# A nanobody against a Weissella viridescens glutaredoxin family protein

The starting design is a nanobody that holds its target with CDR2, CDR3 and part of its framework. The target is a glutaredoxin family protein from Weissella viridescens, or possibly one domain of it.

Target sequence: MEVTVYSKNNCGKCSFVKNNLKQFGVDFKEINVDEDDKERAKLNAKGISSMPYVEYEGGSFTGVDIIGLKAIKELANDL

Starting nanobody: QVQLQESGGGLVQPGGSLTLSCAASGYTDSIGAMGWFRQAPGKENEGVAAIFIEYGYITYADSVKGRFTISRDNAKDTVYLRMNSLKPEDTAIYYCASWNNYIYYGEEDDYWGQGTQVTVSS

Structure prediction before any mutation:
């Protein structure tokens, strides 16, 4: 399962999301948009301006979204 | 508009305990989650503990799990962080925050308190 976490500098909400994924045993790729102008522009073109932003095979969400985080955990357990 | 007021910070020796409080006022019906964040000098802001009010879900950072407990007074729009077995690395400014975890064509309303200092030193 591929999970991507888009983050920014000094982002406590991003730390919550990453810590939850680690606690679930879920590997993820992190892209820090403060360090990648192309990725920030890509997200802005999709109307996404809030971090964290999480993409996975089952969908996507912004912020500390407990429904989204639980969905990722369930998919990981099914594997 | 939501206003958050933290209290309970201070100086404590290693192994000691403190309880932080965060009282919310204003348009508190809009709050979906409340939580605690901390930042030590030279370090990134990190999430410590959060409670999701409607879902009854609680989460902790690994570094505080088993030592810290978040709780909420249902009647008073107040959350608490009981901190036990405190360590020098828990030294930080602790911030209360609130947010709505429904970002579906809506606006994200994050509100932050001004912070309360916790210092763990012998």
């Amino acid at each position: 399962m591929e999970v991507t976490v888009y983050s920014k500098n000094n982002c406590g909400k991003c730390s919550f999301v990453k810590n939850n994924l680690k606690q679930f045993g879920v590997d993820f790729k992190e892209i820090n948009v403060d360090e990648d102008d192309k990725e920030r522009a890509k997200l802005n073109a999709k109307g996404i301006s809030s971090m964290p932003y999480v993409e996975y095979e089952g969908g996507s969400f912004t912020g500390v979204d407990i429904i989204g985080l639980k969905a990722i955990k369930e998919l990981a357990n099914d594997l | 508009q939501v206003q958050l007021q933290e209290s309970g910070g201070g100086l404590v020796q290693p192994g000691g305990s403190l309880t932080l409080s965060c009282a919310a006022s204003g348009y508190t019906d809009s709050i979906g989650a409340m939580g605690w964040f901390r930042q030590a000098p030279g370090k990134e802001n990190e999430g410590v503990a959060a409670i999701f009010i409607e879902y009854g879900y609680i989460t902790y950072a690994d570094s505080v799990k088993g030592r810290f407990t978040i709780s909420r007074d249902n009647a008073k729009d107040t959350v608490y962080l009981r901190m036990n077995s405190l360590k020098p690395e828990d030294t930080a400014i602790y911030y209360c925050a609130s947010w709505n975890n429904y970002i579906y064509y809506g606006e994200e309303d994050d509100y932050w308190g001004q912070g309360t200092q916790v210092t763990v030193s012998s």

Numbering is sequential along each chain, not by an antibody scheme. All structures and binding outcomes here are computed, and none is measured.

Binder F37, A50 and T59 gather around target F16, on a helix, while binder F52, Y55 and Y57 cover target I66. In CDR3, W99 lies against target K13 and V64, and D110 forms a salt bridge with that lysine. Framework residues hydrogen-bond to target N10, S15 and Q23.

Mutations are always in the binder. Each mutant is built on and compared with the baseline, the best design so far.

## CDR2 and the target's helices

Q: Suppose the baseline acquires A33T, Y57E, I103P and Y105P. Which way does binding move?

A: Upward, by prediction, and this becomes the baseline. Position 57 trades its contacts with target N20 and I66 for I67, while binder T59 settles against the pair it leaves. T33 grazes target I66, neither proline holds a contact, and the framework's bonds to target N10 vanish. The contacts do not clearly explain the gain.

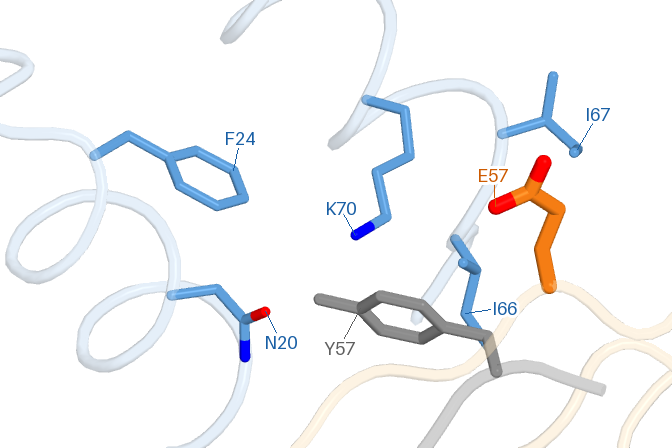
Y57E near target N20, I66, I67 and K70, with the old side chain gray, the new one orange and target residues blue. Here and below, any dashes link polar atoms that lie close in one sampled model; the text counts only contacts that most of the models share.

Q: What do A50V and F52L do to target engagement?

A: Probably weaken it greatly. L52 keeps target I67, and V50 reaches beyond target F16 to V64 and I66. But binder F37 leaves target F16, and T59 loses its hydrogen bond to target N20. The branched valine may push its neighbours out of place.

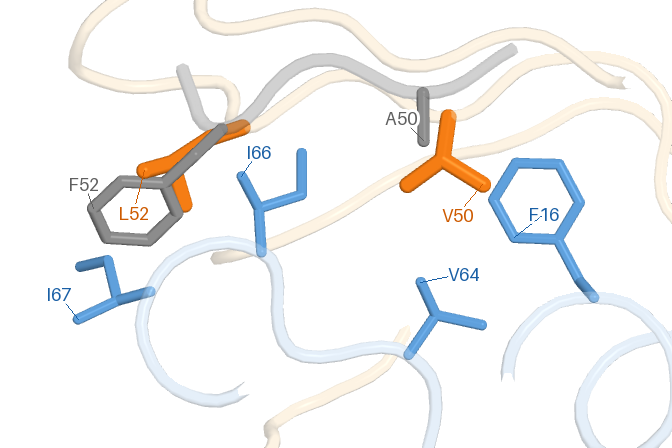
A50V and F52L beside target F16, V64, I66 and I67.

Q: Is the Y55V, T59V, W99F, D110Q mutant predicted to strengthen or weaken binding?

A: To weaken it sharply, with no reliable pose emerging. It removes the hydroxyl that bonds to target N20, the indole that bonds to target V64's backbone, and the charge that pairs with target K13. Any of these could matter.

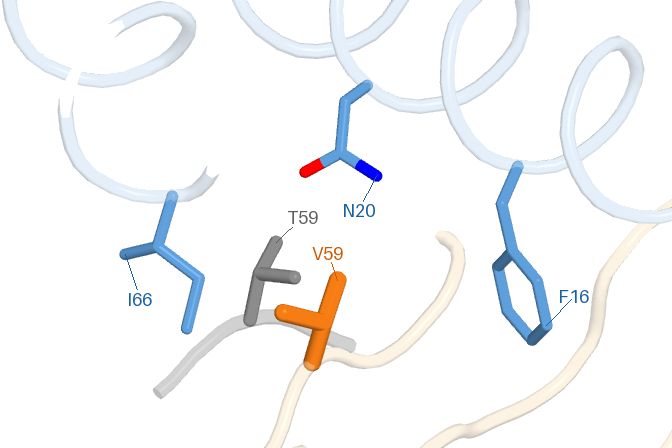
T59V beside target F16, N20 and I66.

Q: I need a binder at least as good as the baseline. Does A50Y, F52H, E57D, D110Y clear that bar?

A: No, it is predicted to fall far short, and its placement is uncertain. Tyrosine may be too bulky where alanine meets target F16, and Y110 cannot form the salt bridge to target K13.

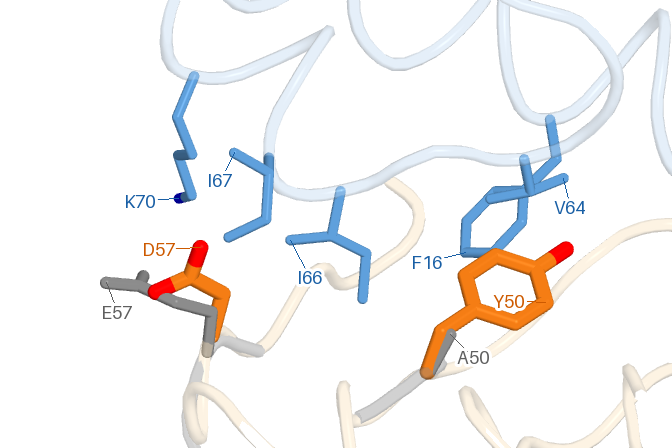
A50Y and E57D laid onto the earlier pose, near target F16, I66, I67 and K70.

Q: If the baseline takes on D29S, F52N, E54R and E57Y, where does binding go?

A: Downward, most likely. Y57 spreads over target I66, I67 and K70, but N52 only brushes the isoleucines, and binder A50 leaves target F16. S29 and R54 make no lasting contact. Wider coverage at one position apparently does not offset loosening elsewhere.

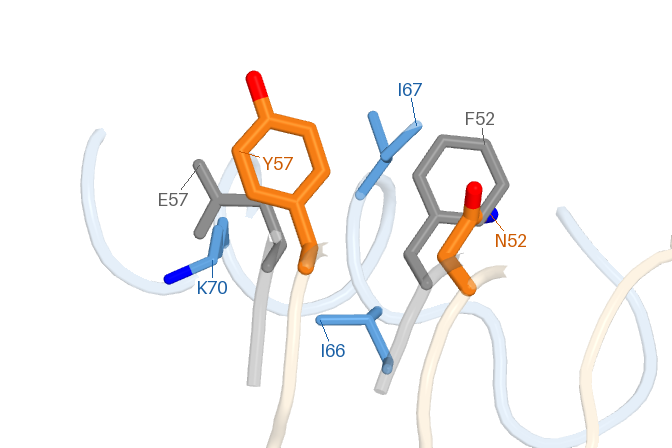
E57Y and F52N beside target I66, I67 and K70.

Q: How should T33N, A50S, Y55N and D110E affect engagement?

A: It is predicted to drop steeply, with no convincing complex. Polar groups arrive near hydrophobic target F16, I66 and I67, where shedding water may be costly. E110 keeps its charge, but its extra length could misalign the pairing with target K13.

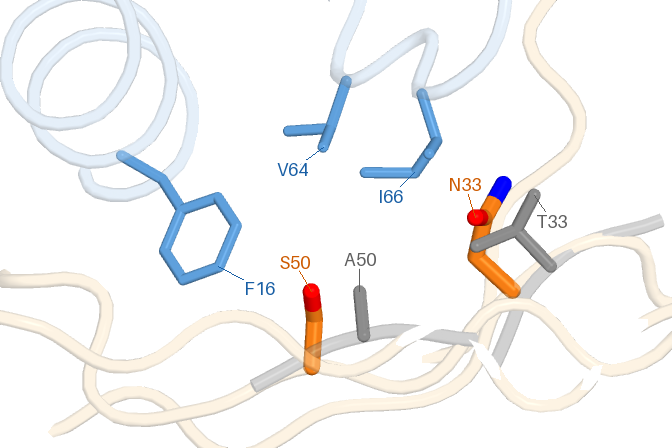
A50S and T33N beside target F16, V64 and I66.

## CDR2, CDR3 and the target's T62 to K70 stretch

Q: Are E54R and I58T predicted to strengthen or weaken binding?

A: To strengthen it, and both carry forward. Position 54 still has no steady partner, and 58 keeps its backbone hydrogen bond to target K70. The change appears in CDR3, where N101 now bonds to the backbone of target T62 and V64 and rests on target D65. The benefit seems indirect.

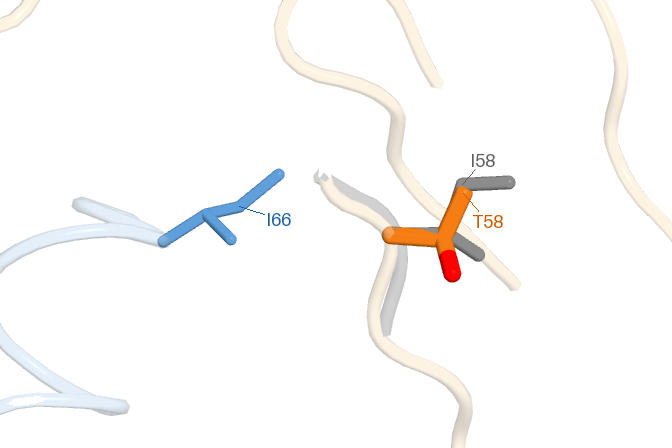
I58T beside target I66.

Q: Does the F52K, N101I mutant at least match the baseline?

A: No, it is predicted to be much weaker, without a trustworthy pose. Isoleucine lacks the amide with which N101 bonds to the target backbone, and K52 puts a positive charge beside target I67.

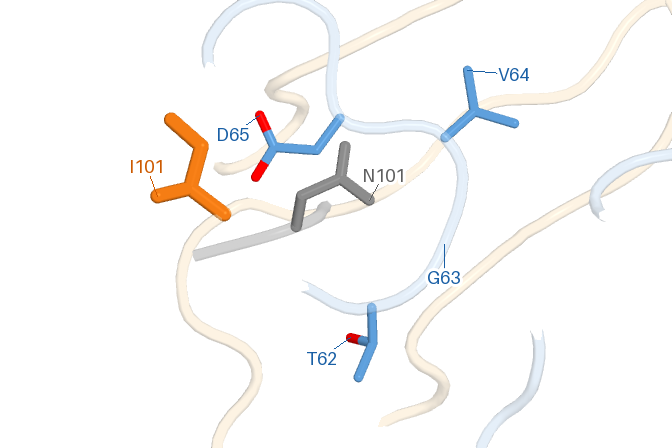
N101I laid onto the earlier pose, near target T62, G63, V64 and D65.

Q: Imagine adding I51Y, F52V, N101L and E108G. Which way does binding shift?

A: Far downward, most likely, and no dependable pose is found. Leucine is about asparagine's size but cannot make its side-chain hydrogen bonds. G108 also gives up a bond to target S50, so the loss may have several sources.

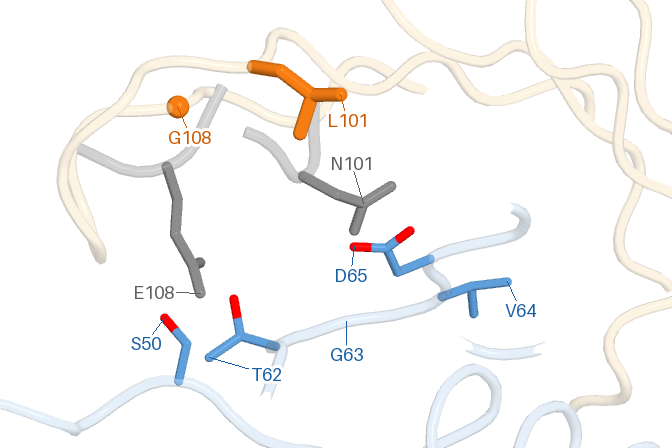
N101L and E108G laid onto the earlier pose, near target S50, T62, V64 and D65.

Q: What follows for engagement from G32D, T33A, F52D and T58I?

A: Probably little change, so the baseline stands. D52 only skims target I66 and I67, and I58 loses the backbone bond to target K70, while framework bonds to target N10 return. These may offset each other; an aromatic ring at 52 appears dispensable.

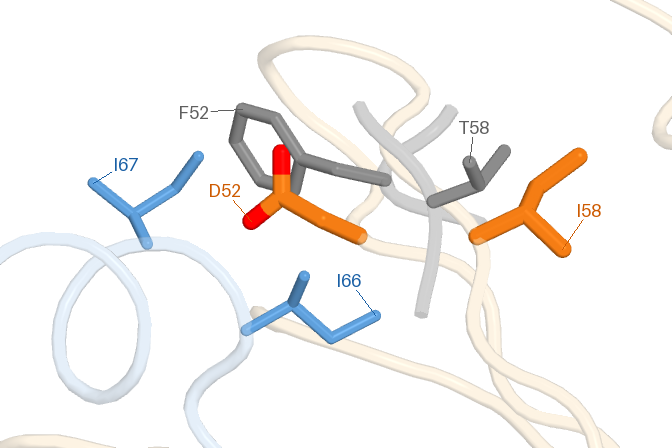
F52D and T58I beside target I66 and I67.

Q: Is the D29S, G32S, F52D, N100R mutant predicted to bind more strongly or more weakly?

A: More strongly, and it becomes the baseline. R100 adds a backbone hydrogen bond to target T62, D52 stays against target I67, and neither serine holds a contact. Binder E57 gains packing on target I66 and a salt bridge with K70. Acid at 52 may suit that lysine's surroundings, though no mutation is isolated.

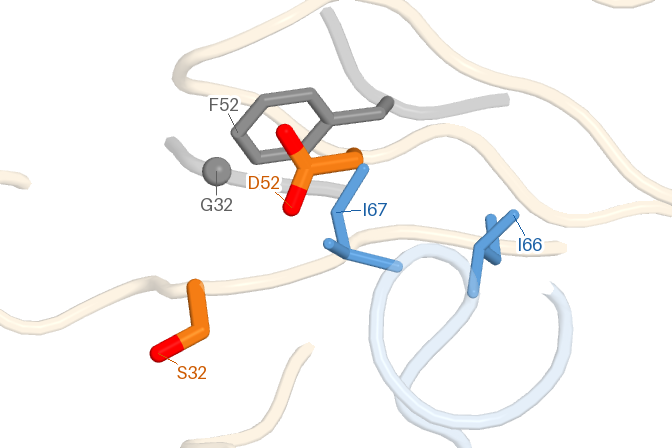
F52D and G32S near target I66 and I67.

## CDR3 and the target's K13 and S50

Q: Is the D52E, Y55I, P103W, D109S mutant as good as the baseline?

A: No, it is predicted to fall short. E52 and I55 keep target I67. However, P103 has come to nestle against target I48 and T62, and tryptophan merely grazes target S60 to T62, perhaps too large for the spot. S109 loses the hydrogen bond to target S50.

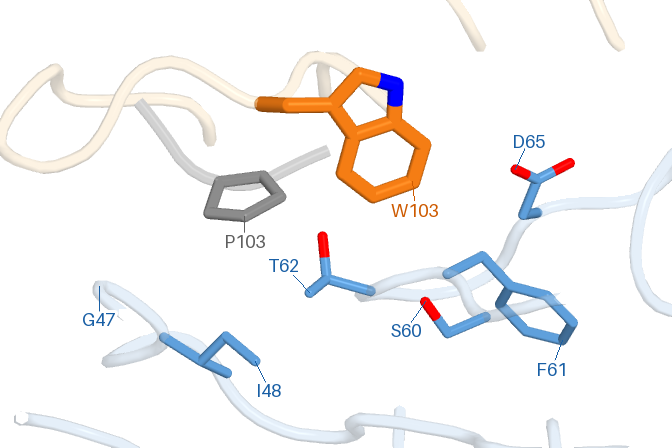
P103W near target I48, S60, F61 and T62.

Q: With A50D, P103I, D109M and D110N in place, which way does binding go?

A: Steeply downward by prediction, with no credible placement. The acids that engage target S50 and K13 both disappear, and a new charge arrives by hydrophobic target F16, where it would probably be poorly solvated.

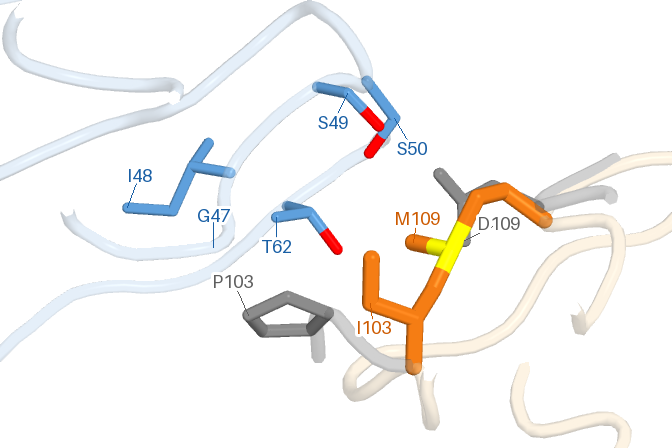
D109M and P103I laid onto the earlier pose, near target I48, S50 and T62.

Q: What consequence do W99M and D110Q have for engagement?

A: Probably weaker engagement. M99 still lies on target K13, G63 and V64 but loses the bond to V64's backbone. Q110 hydrogen-bonds to target K13 and the backbone of target M51, yet forms no salt bridge. Packing and neutral bonds seem not to replace the indole and the charge.

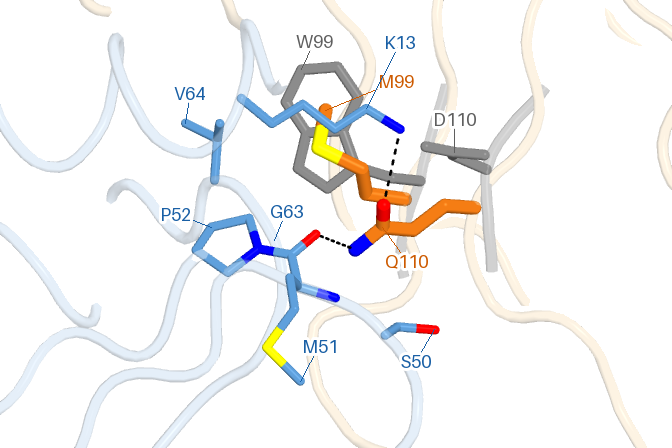
W99M and D110Q near target K13, S50, M51 and V64.

Q: Are D52G, T58S, T59V and D109R predicted to tighten or loosen binding?

A: To loosen it. V59 keeps target F16 and I66 but, lacking a hydroxyl, drops the bond to N20. G52 leaves target I67, and R109 leaves target S50. S58 gains a backbone bond to target K70, but binder E57 loses its salt bridge there.

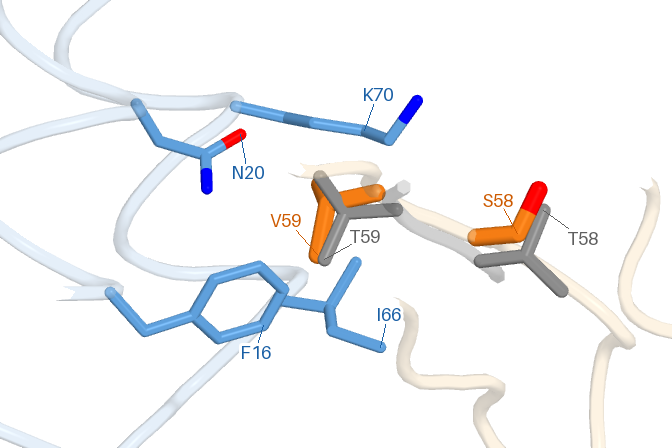
T59V and T58S near target F16, N20, I66 and K70.

## Around the target's V64 loop

Q: Can the T33K, E57D, N101Y, D109N mutant hold level with the baseline?

A: No, it is predicted to fall well below. D57 keeps the salt bridge to target K70 but loses I67, and K33 reaches target V64. Y101 forfeits the bonds to target T62 and V64, plausibly a major cost, while N109 releases target S50.

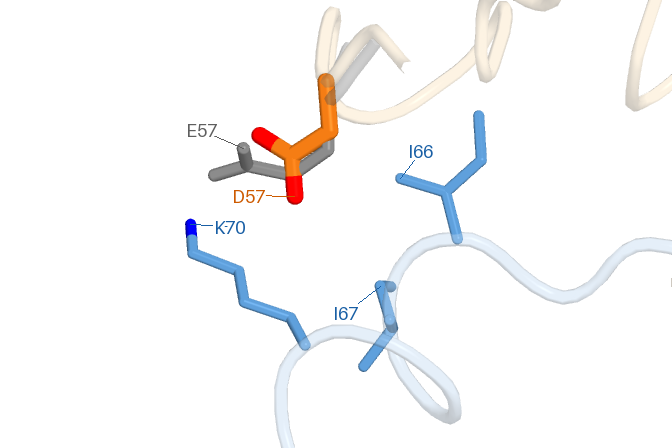
E57D beside target I66, I67 and K70.

Q: Give the baseline T33L, A50S, Y55F and N101W. Where does binding head?

A: Far downward, most likely, and the pose is unresolved. A bulky indole probably cannot reproduce N101's close fit to the target backbone, though the other mutations, beside target I66 and I67, may contribute.

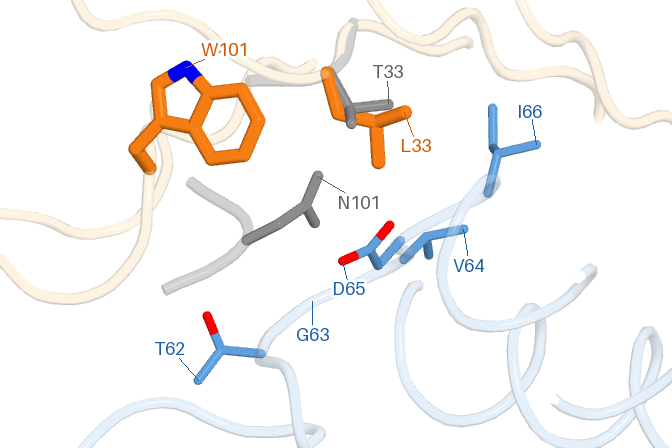
N101W and T33L laid onto the earlier pose, near target T62 to I66.

Q: What should we expect for engagement from T33V, W99F, R100Y and P103N?

A: Probably a large loss. F99 keeps target K13 and V64 but has no ring NH to offer V64's backbone. Y100 and N103 lose their contacts, and binder N101 loses its backbone pairing with target T62. V33 changes little. CDR3's grip appears to loosen as a unit.

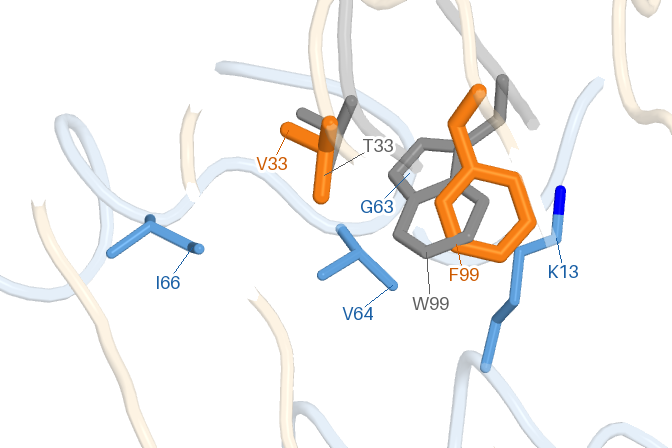
W99F and T33V near target K13, G63, V64 and I66.

Q: Is the Y55I, T58V, R100S, N101T mutant predicted to strengthen or weaken binding?

A: To weaken it. I55 keeps target I67, and V58 gains a backbone bond to target K70. T101 preserves the backbone pairing with target T62 but loses the side-chain bonds, perhaps because its reach is too short. S100 only grazes target T62, and binder E57 leaves both target isoleucines.

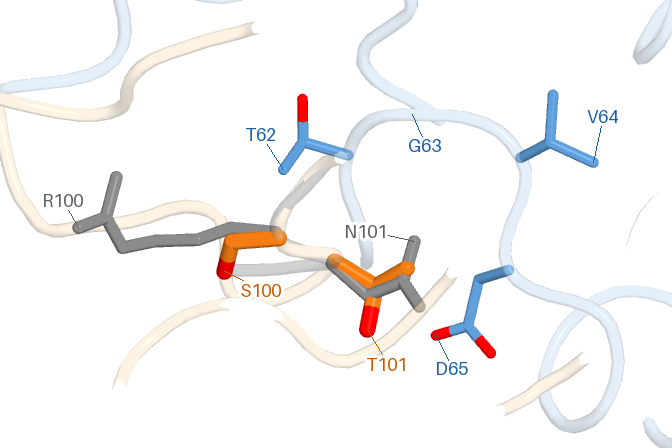
N101T and R100S near target T62, G63, V64 and D65.

## What this target wants

The best design carries D29S, G32S, A33T, F52D, E54R, Y57E, I58T, N100R, I103P and Y105P. It is predicted to bind far better than the start, with a confidently modelled interface.

Final nanobody: QVQLQESGGGLVQPGGSLTLSCAASGYTSSISTMGWFRQAPGKENEGVAAIDIRYGETTYADSVKGRFTISRDNAKDTVYLRMNSLKPEDTAIYYCASWRNYPYPGEEDDYWGQGTQVTVSS

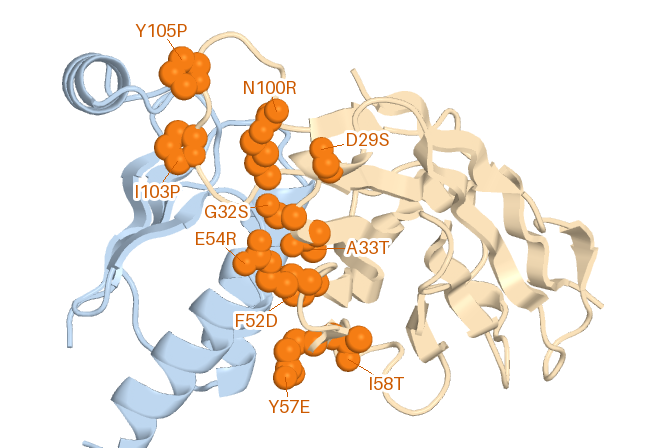
The final complex, with the target pale blue, the binder pale orange and side chains that differ from the start as orange spheres.

Because mutations always come in groups, preferences at single positions are inferences. The predictions favor a CDR3 that hydrogen-bonds along the target backbone from T62 to V64, using tryptophan at 99, asparagine at 101 and the main chain of 100 to 102. Compact P103 fits against target I48 and T62. Aspartates suit 109 and 110, facing target S50 and K13.

On the helices, they favor aromatic F37 and small A50 near target F16, and threonine at 59, which both packs and bonds to target N20. Glutamate at 57 covers target I66 and I67 while pairing with K70. Y55 also rests on target I67, as does position 52, where either phenylalanine or aspartate can serve. The framework bonds to target N10 appear optional.

The predictions disfavor enlarging A50, replacing W99 or N101, and giving up the aspartates at 109 and 110. Extra bulk does not appear to repay the loss of a well-placed hydrogen bond or salt bridge.